# Side-chain swaps in a minibinder against release factor glutamine methyltransferase

The starting design was a 70-residue minibinder, modeled with two strands, a loop and its first helix against the target, release factor glutamine methyltransferase. All structures and outcomes described here were computed, not measured.

Target sequence: MTIDGLLAEAVAGLTATSDSPRLDAELLLAETLGRNRTWLRTWPEVTVEAPLATHFREQVARRAAGEPVAYLLGRTGFHAIDLAVTPATLIPRPETEELVERALELGGAAGADRARVLDIGTGSGAIALALAAARPNWTVTATDNSSAALAVAAANAAELGLERVELHAGDLFAGLTGPWELIVSNPPYIAADDPHLGAGDVGFEPRGALAAGPDGLDCLRRLAAEGPAHLVPGGWLLVEHGWDQGAAVPDLFTEAGLAEVATHRDLAGQERFTEGRRP

Starting binder sequence: RRYLIRLTIVAENKDGERERFDISGEVDVPGPTTLLQAGDDFLEDVVEKYKLKITPADFDNAEITTEYLR

A model of the two together, with the target as the first chain:
Amino acid sequence: MTIDGLLAEAVAGLTATSDSPRLDAELLLAETLGRNRTWLRTWPEVTVEAPLATHFREQVARRAAGEPVAYLLGRTGFHAIDLAVTPATLIPRPETEELVERALELGGAAGADRARVLDIGTGSGAIALALAAARPNWTVTATDNSSAALAVAAANAAELGLERVELHAGDLFAGLTGPWELIVSNPPYIAADDPHLGAGDVGFEPRGALAAGPDGLDCLRRLAAEGPAHLVPGGWLLVEHGWDQGAAVPDLFTEAGLAEVATHRDLAGQERFTEGRRP
Amino acid sequence: RRYLIRLTIVAENKDGERERFDISGEVDVPGPTTLLQAGDDFLEDVVEKYKLKITPADFDNAEITTEYLR
Repeated sequence: MTIDGLLAEAVAGLTATSDSPRLDAELLLAETLGRNRTWLRTWPEVTVEAPLATHFREQVARRAAGEPVAYLLGRTGFHAIDLAVTPATLIPRPETEELVERALELGGAAGADRARVLDIGTGSGAIALALAAARPNWTVTATDNSSAALAVAAANAAELGLERVELHAGDLFAGLTGPWELIVSNPPYIAADDPHLGAGDVGFEPRGALAAGPDGLDCLRRLAAEGPAHLVPGGWLLVEHGWDQGAAVPDLFTEAGLAEVATHRDLAGQERFTEGRRP
Repeated sequence: RRYLIRLTIVAENKDGERERFDISGEVDVPGPTTLLQAGDDFLEDVVEKYKLKITPADFDNAEITTEYLR
């Protein structure tokens, strides 16, 4: 079957389950052929070899069943880097790119071209590796309690030439000696009973990266309570949270003695991350 | 996701002489598209827009950088 025939077939099969069936089909076929999307548009009449067509159709069937395109490709773009991702890791979110930008501002505002930075719950390494790529002189440490996630982060660090990022296995601050100028985290923050945990892409992602107790705040409370002791004076704690946590998280930060507490919105206007400074 | 892509490529101009082209543009990168894929797409769009005559080596030697814009 030709490229345009396979794409038309895939689009028809994806219309019910994807908001972007043509984009999904093009990404999957490009990956299958080792080509880019523009090449597919240039050569729509090229016949695809039967084993490759079979592989593509299998990928399309998995996508039609709801499996995230990023897991099918095994990679996604994030901030200024490309990352390998697997079902052992959260797929990095667009709003987390804004968290990275704020982290870069806060670390620079501390006056140090040589900041010590901690990323808690690193997953694929998205935050840590984006920061290390943007700031060659920063010392970045990343931790996660999942050995499978840390294996993905290590592979990403190697591929990016960023093996200088230190990876640690542990629960939050366990086994870490600080202090840091900046502590950043995209922790799990979804309430355990939230039906969104089974919906769409989220249903294929590791539950330990998503759910955080009955009110979604278990990990955020621990970060707020424990984080200040790991900061230098004048250092910053910066965390992502849910759109509906923009009152609770600042209260947790203030109760922990952090100053200059502020909540920022993502590009869609939703309250998404909170910062606080250790006086 | 919005990016500034900067491309440097040496290619044949309309007079048959090899010329350096420095071209940039803001792009919206959809879905899980990698930056490598986005850069290749931008390069192909530039080649088409400016009717550049390039070899496979010219394509491979092109320098592409991306900057996250928010």

The binder's R1, Y3, Y68 and R70 gathered around target H79 and an acidic patch formed by E97, E98, E101 and E105. The binder's loop from P30 to T34 lay across target residues including L23, L27 and T76, and the backbone of binder L35 and L36 hydrogen-bonded to target D82. Further along, the binder's first helix met target N36 and T38.

## 1. R1V

Binder R1, in the first strand, rested against target G77 and formed a salt bridge with E97. When R1V was modeled, the complex was destabilized, and the starting design remained the running best. The variant could not be placed reliably, but a plausible cause is that valine has neither the reach nor the charge to pair with E97.

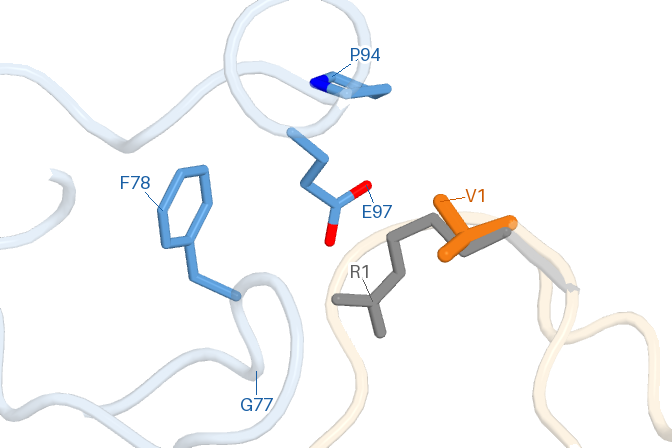
R1V overlaid on the earlier pose, with the old side chain gray, the new one orange, and target G77, F78, P94 and E97 blue. In every panel, a dashed line is a polar contact in that particular model; the text goes by what most predictions agree on, which may be fewer bonds.

## 2. T34V

Binder loop residue T34 lay against target T76 and D82. The T34V variant's predicted engagement faded, and the swap was dropped. No dependable pose emerged. Since valine is about the size of threonine, the hydroxyl may matter beside these polar neighbors.

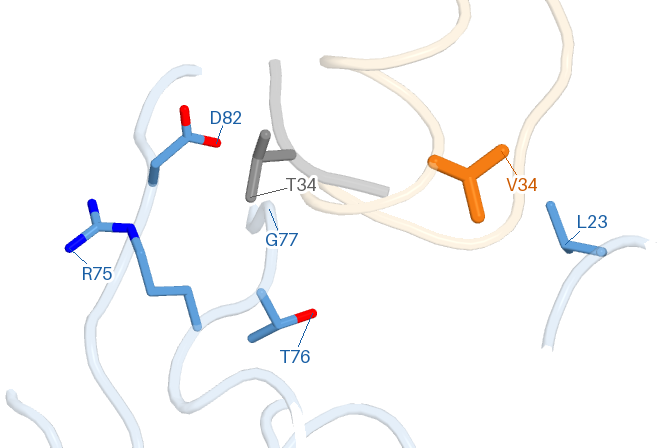
T34V superimposed on the earlier pose, near target R75, T76, G77 and D82.

## 3. F59L

F59, in the binder's second helix, had no consistent contact with the target. Introducing F59L improved predicted binding, and this design became the running best. Leucine made no consistent contact either, and binder Q37 lost its packing against target N36, so the contacts do not explain the gain.

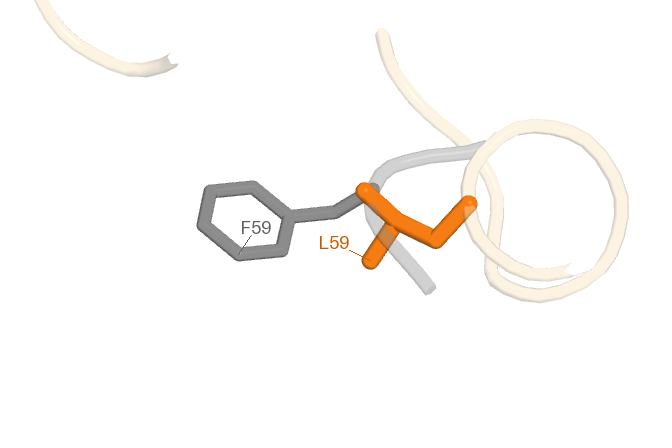
F59L, with the old binder overlaid on the new pose and no target residue near enough to draw.

## 4. D45Y

D45, in the binder's first helix, only grazed target T38. The D45Y variant was predicted to bind less tightly than the running best and was set aside. Its placement was uncertain, leaving open whether the added bulk or the lost charge was responsible.

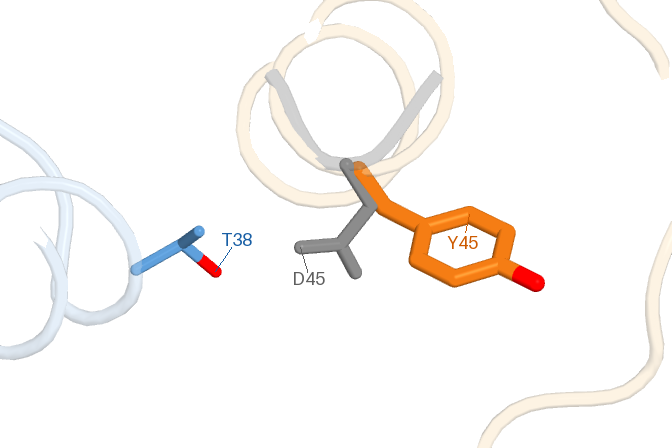
D45Y superimposed on the earlier pose, beside target T38.

## 5. D41E

In the running best, D41 of the binder's first helix touched and hydrogen-bonded to target N36. When D41E was modeled, the complex was essentially unaffected, and aspartate stayed. Glutamate still touched N36 but hydrogen-bonded to the backbone of target R37 instead, apparently an even trade.

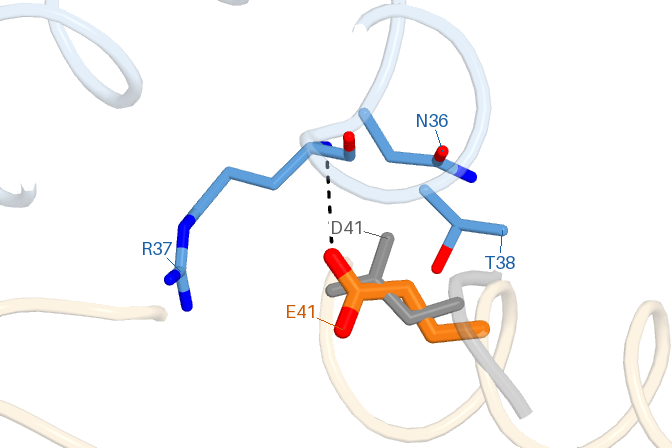
D41E with target N36, R37 and T38.

## 6. D41T

The same binder aspartate, bonded to target N36, was next swapped for threonine. The D41T variant's engagement was predicted to weaken, so it was not kept. Threonine only brushed target R37, and the binder shifted: its loop gained hydrogen bonds to target T76 and G77, while packing against L27, V69 and H79 by binder P32 and Y3 was lost. Together with D41E, this suggests that the position prefers a carboxylate, although a β-branched residue may also suit the helix poorly.

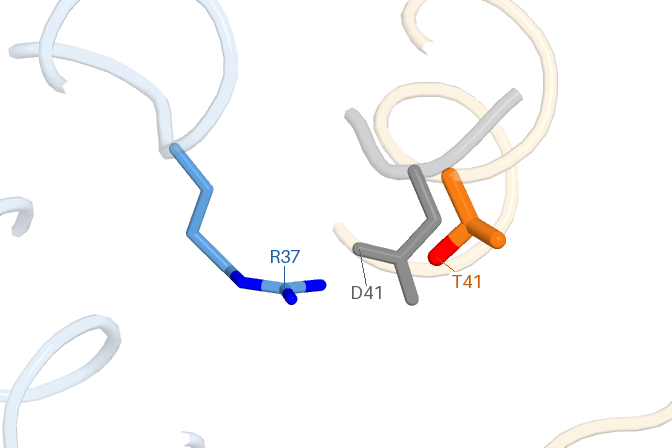
D41T near target R37, with the old binder overlaid on the new pose.

## 7. P32G

Binder loop residue P32 sat against the nonpolar target residues L27, V69 and A70. Introducing P32G brought an improvement in computed binding, and it was carried forward with F59L.

The binder settled into a new pose, with the G32 backbone hydrogen-bonded to target T76 and to the backbone of G77. Binder Q37 now met target L27, while binder D40 and R1 bonded to target N36 and the H79 backbone, respectively. Binder Y3, P30 and L36 gave up some contacts. Glycine is flexible and has the amide hydrogen that proline lacks, which probably helped the loop pair with the target strand.

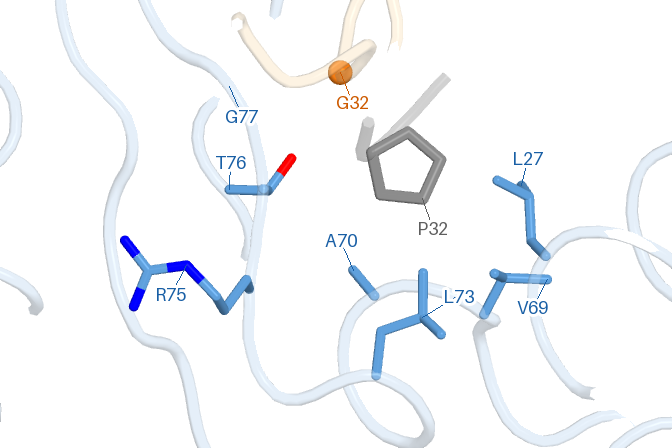
P32G among target L27, V69, A70, T76 and G77.

## 8. R1I

Binder R1 now combined its salt bridge to target E97 with a hydrogen bond to the H79 backbone. The R1I variant was expected to bind less tightly than the running best, and arginine stayed. Isoleucine lay against target P94 and E97, but this packing presumably could not replace the polar bonds. Binder L59 also lost a contact it had acquired with target W43, and binder R70 lost its salt bridge to target E98.

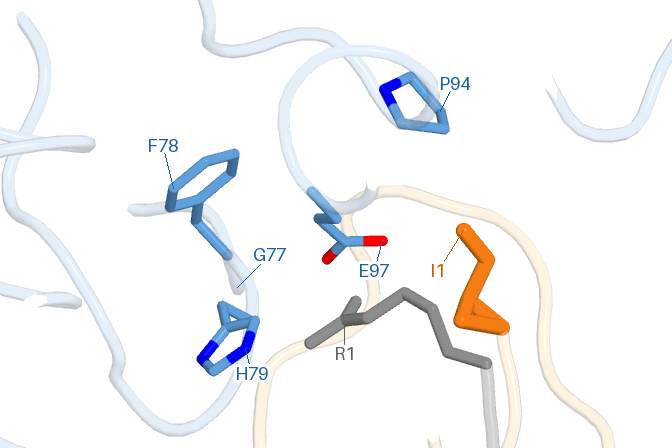
R1I with target G77, F78, H79, P94 and E97.

## 9. L36R

L36, early in the binder's first helix, made only glancing contact with target D82. Modeling L36R left the complex about as stable as before, and the running best stood. Arginine skimmed target G34, R35, N36 and D82. Binder R70 gained a salt bridge to target E101, while binder D40 lost interactions with target N36 and R37, changes that may have canceled out.

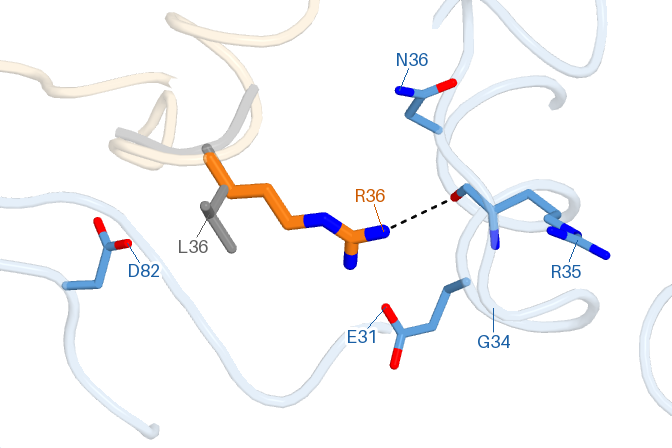
L36R near target E31, G34, R35, N36 and D82.

## 10. I54L

I54, in the loop before the binder's second helix, leaned on target T42. The I54L variant's predicted engagement intensified, making it the running best. Leucine rested against target W43 instead, and its different branching may fit the broad indole ring better. Elsewhere, binder R70 gained a salt bridge to target E101, and binder L35 parted from target I81.

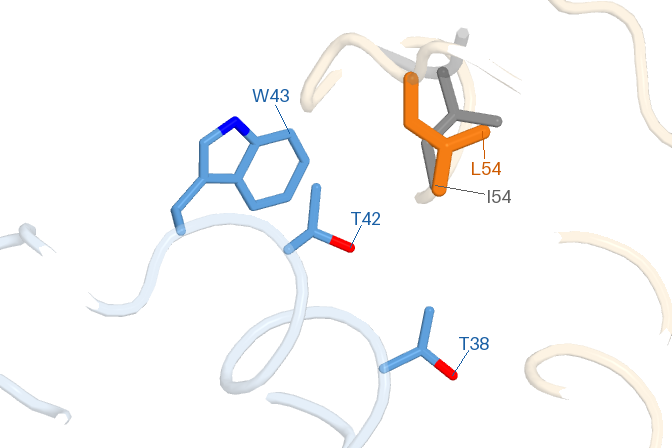
I54L beside target T38, T42 and W43.

## 11. R1I in the I54L background

In this running best, binder R1 only lightly touched target E97 and L267. Introducing R1I produced a decline in predicted binding, and the swap was discarded. Isoleucine did pack against E97, so the contacts alone do not account for the result. All the swaps at this position, however, are consistent with a preference for positive charge near the acidic patch.

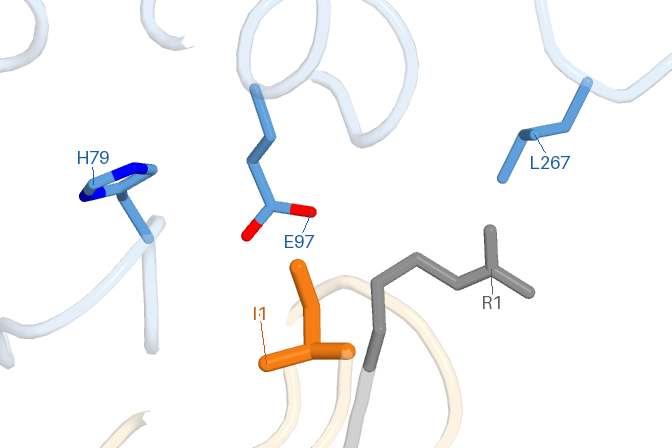
R1I with target H79, E97 and L267.

## 12. Y68Q

Y68, in the binder's third strand, lay against target H79 and A80. The Y68Q variant was predicted to bind far less tightly than the running best, and tyrosine was retained. Glutamine touched both residues and even added a hydrogen bond to the A80 backbone. However, binder Y3 lost its bond to the target H79 backbone, and binder R70 no longer packed against target E101. The aromatic ring may brace this whole corner of the interface.

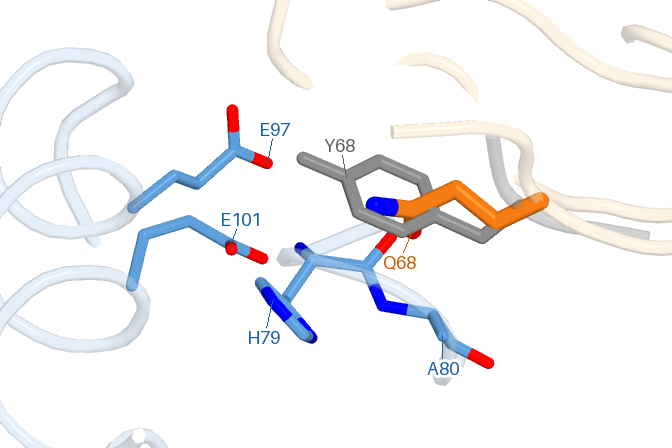
Y68Q among target H79, A80, E97 and E101.

## 13. E44M

E44, in the binder's first helix, contacted target R41. When E44M was modeled, the complex was stabilized, and the swap joined the running best. Methionine extended across target R37, T38 and R41. Arginine and threonine both offer nonpolar carbon surface, and covering it was probably worth more than keeping a negative charge that formed no salt bridge.

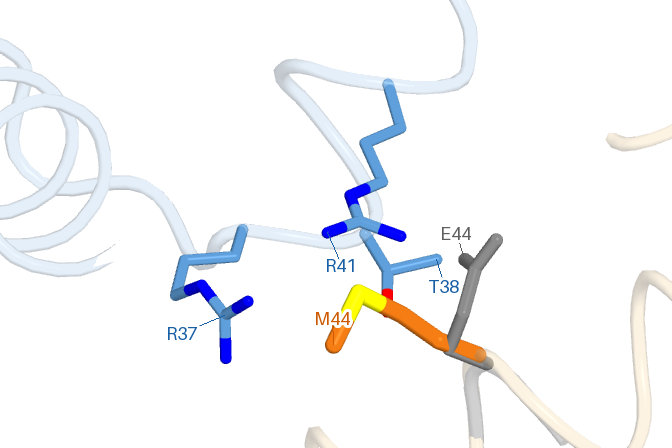
E44M against target R37, T38 and R41.

## 14. D40E

D40, also in the binder's first helix, nestled against target N36 and R37, hydrogen-bonding to N36 and T38 and to the backbone of R37 and T38. The D40E variant's predicted engagement fell sharply, and it was rejected. Glutamate still touched N36, and its backbone bonded to T38, but the side-chain network was gone. The extra methylene likely pushed the carboxylate out of register with the start of the target helix.

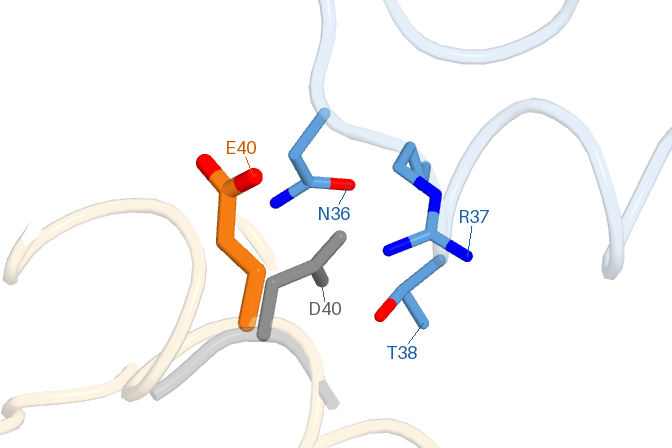
D40E with target N36, R37 and T38.

## The overall best and what the target favors

Design 13 was the best overall, carrying P32G, E44M, I54L and F59L. It was predicted to bind far better than the starting design, and its interface was modeled with confidence.

Final binder sequence: RRYLIRLTIVAENKDGERERFDISGEVDVPGGTTLLQAGDDFLMDVVEKYKLKLTPADLDNAEITTEYLR

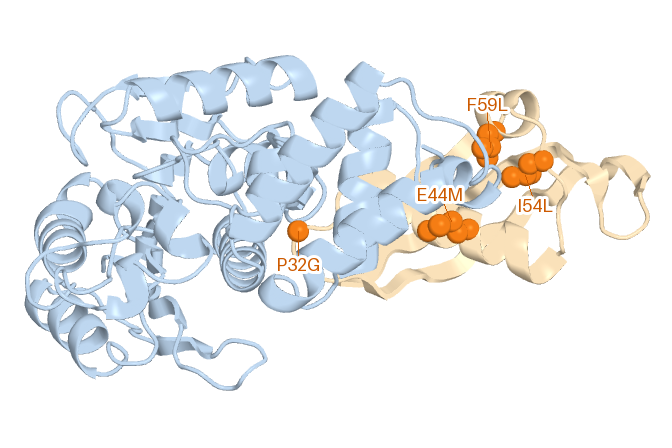
The final complex, with the target pale blue, the binder pale orange, and side chains that differ from the start as orange spheres.

The predictions most strongly favor keeping aspartate at binder position 40, bonded to target N36 through T38, and tyrosine at binder position 68, against target H79 and A80. They also favor binder R1 near target E97, binder T34 beside target T76 and D82, and an acidic residue at binder position 41, which in the final model formed a salt bridge with target R37.

Glycine is preferred to proline at binder position 32, where the backbone pairs with target T76 and G77. Aliphatic side chains suit the target surface from R37 to W43: methionine at binder position 44 and leucines at 54 and 59, with L59 ultimately touching target T38, W39 and W43.

The predictions argue against lengthening binder D40, trading the ring of Y68 for glutamine, putting branched nonpolar residues at positions 1 or 34, and introducing threonine at 41 or tyrosine at 45.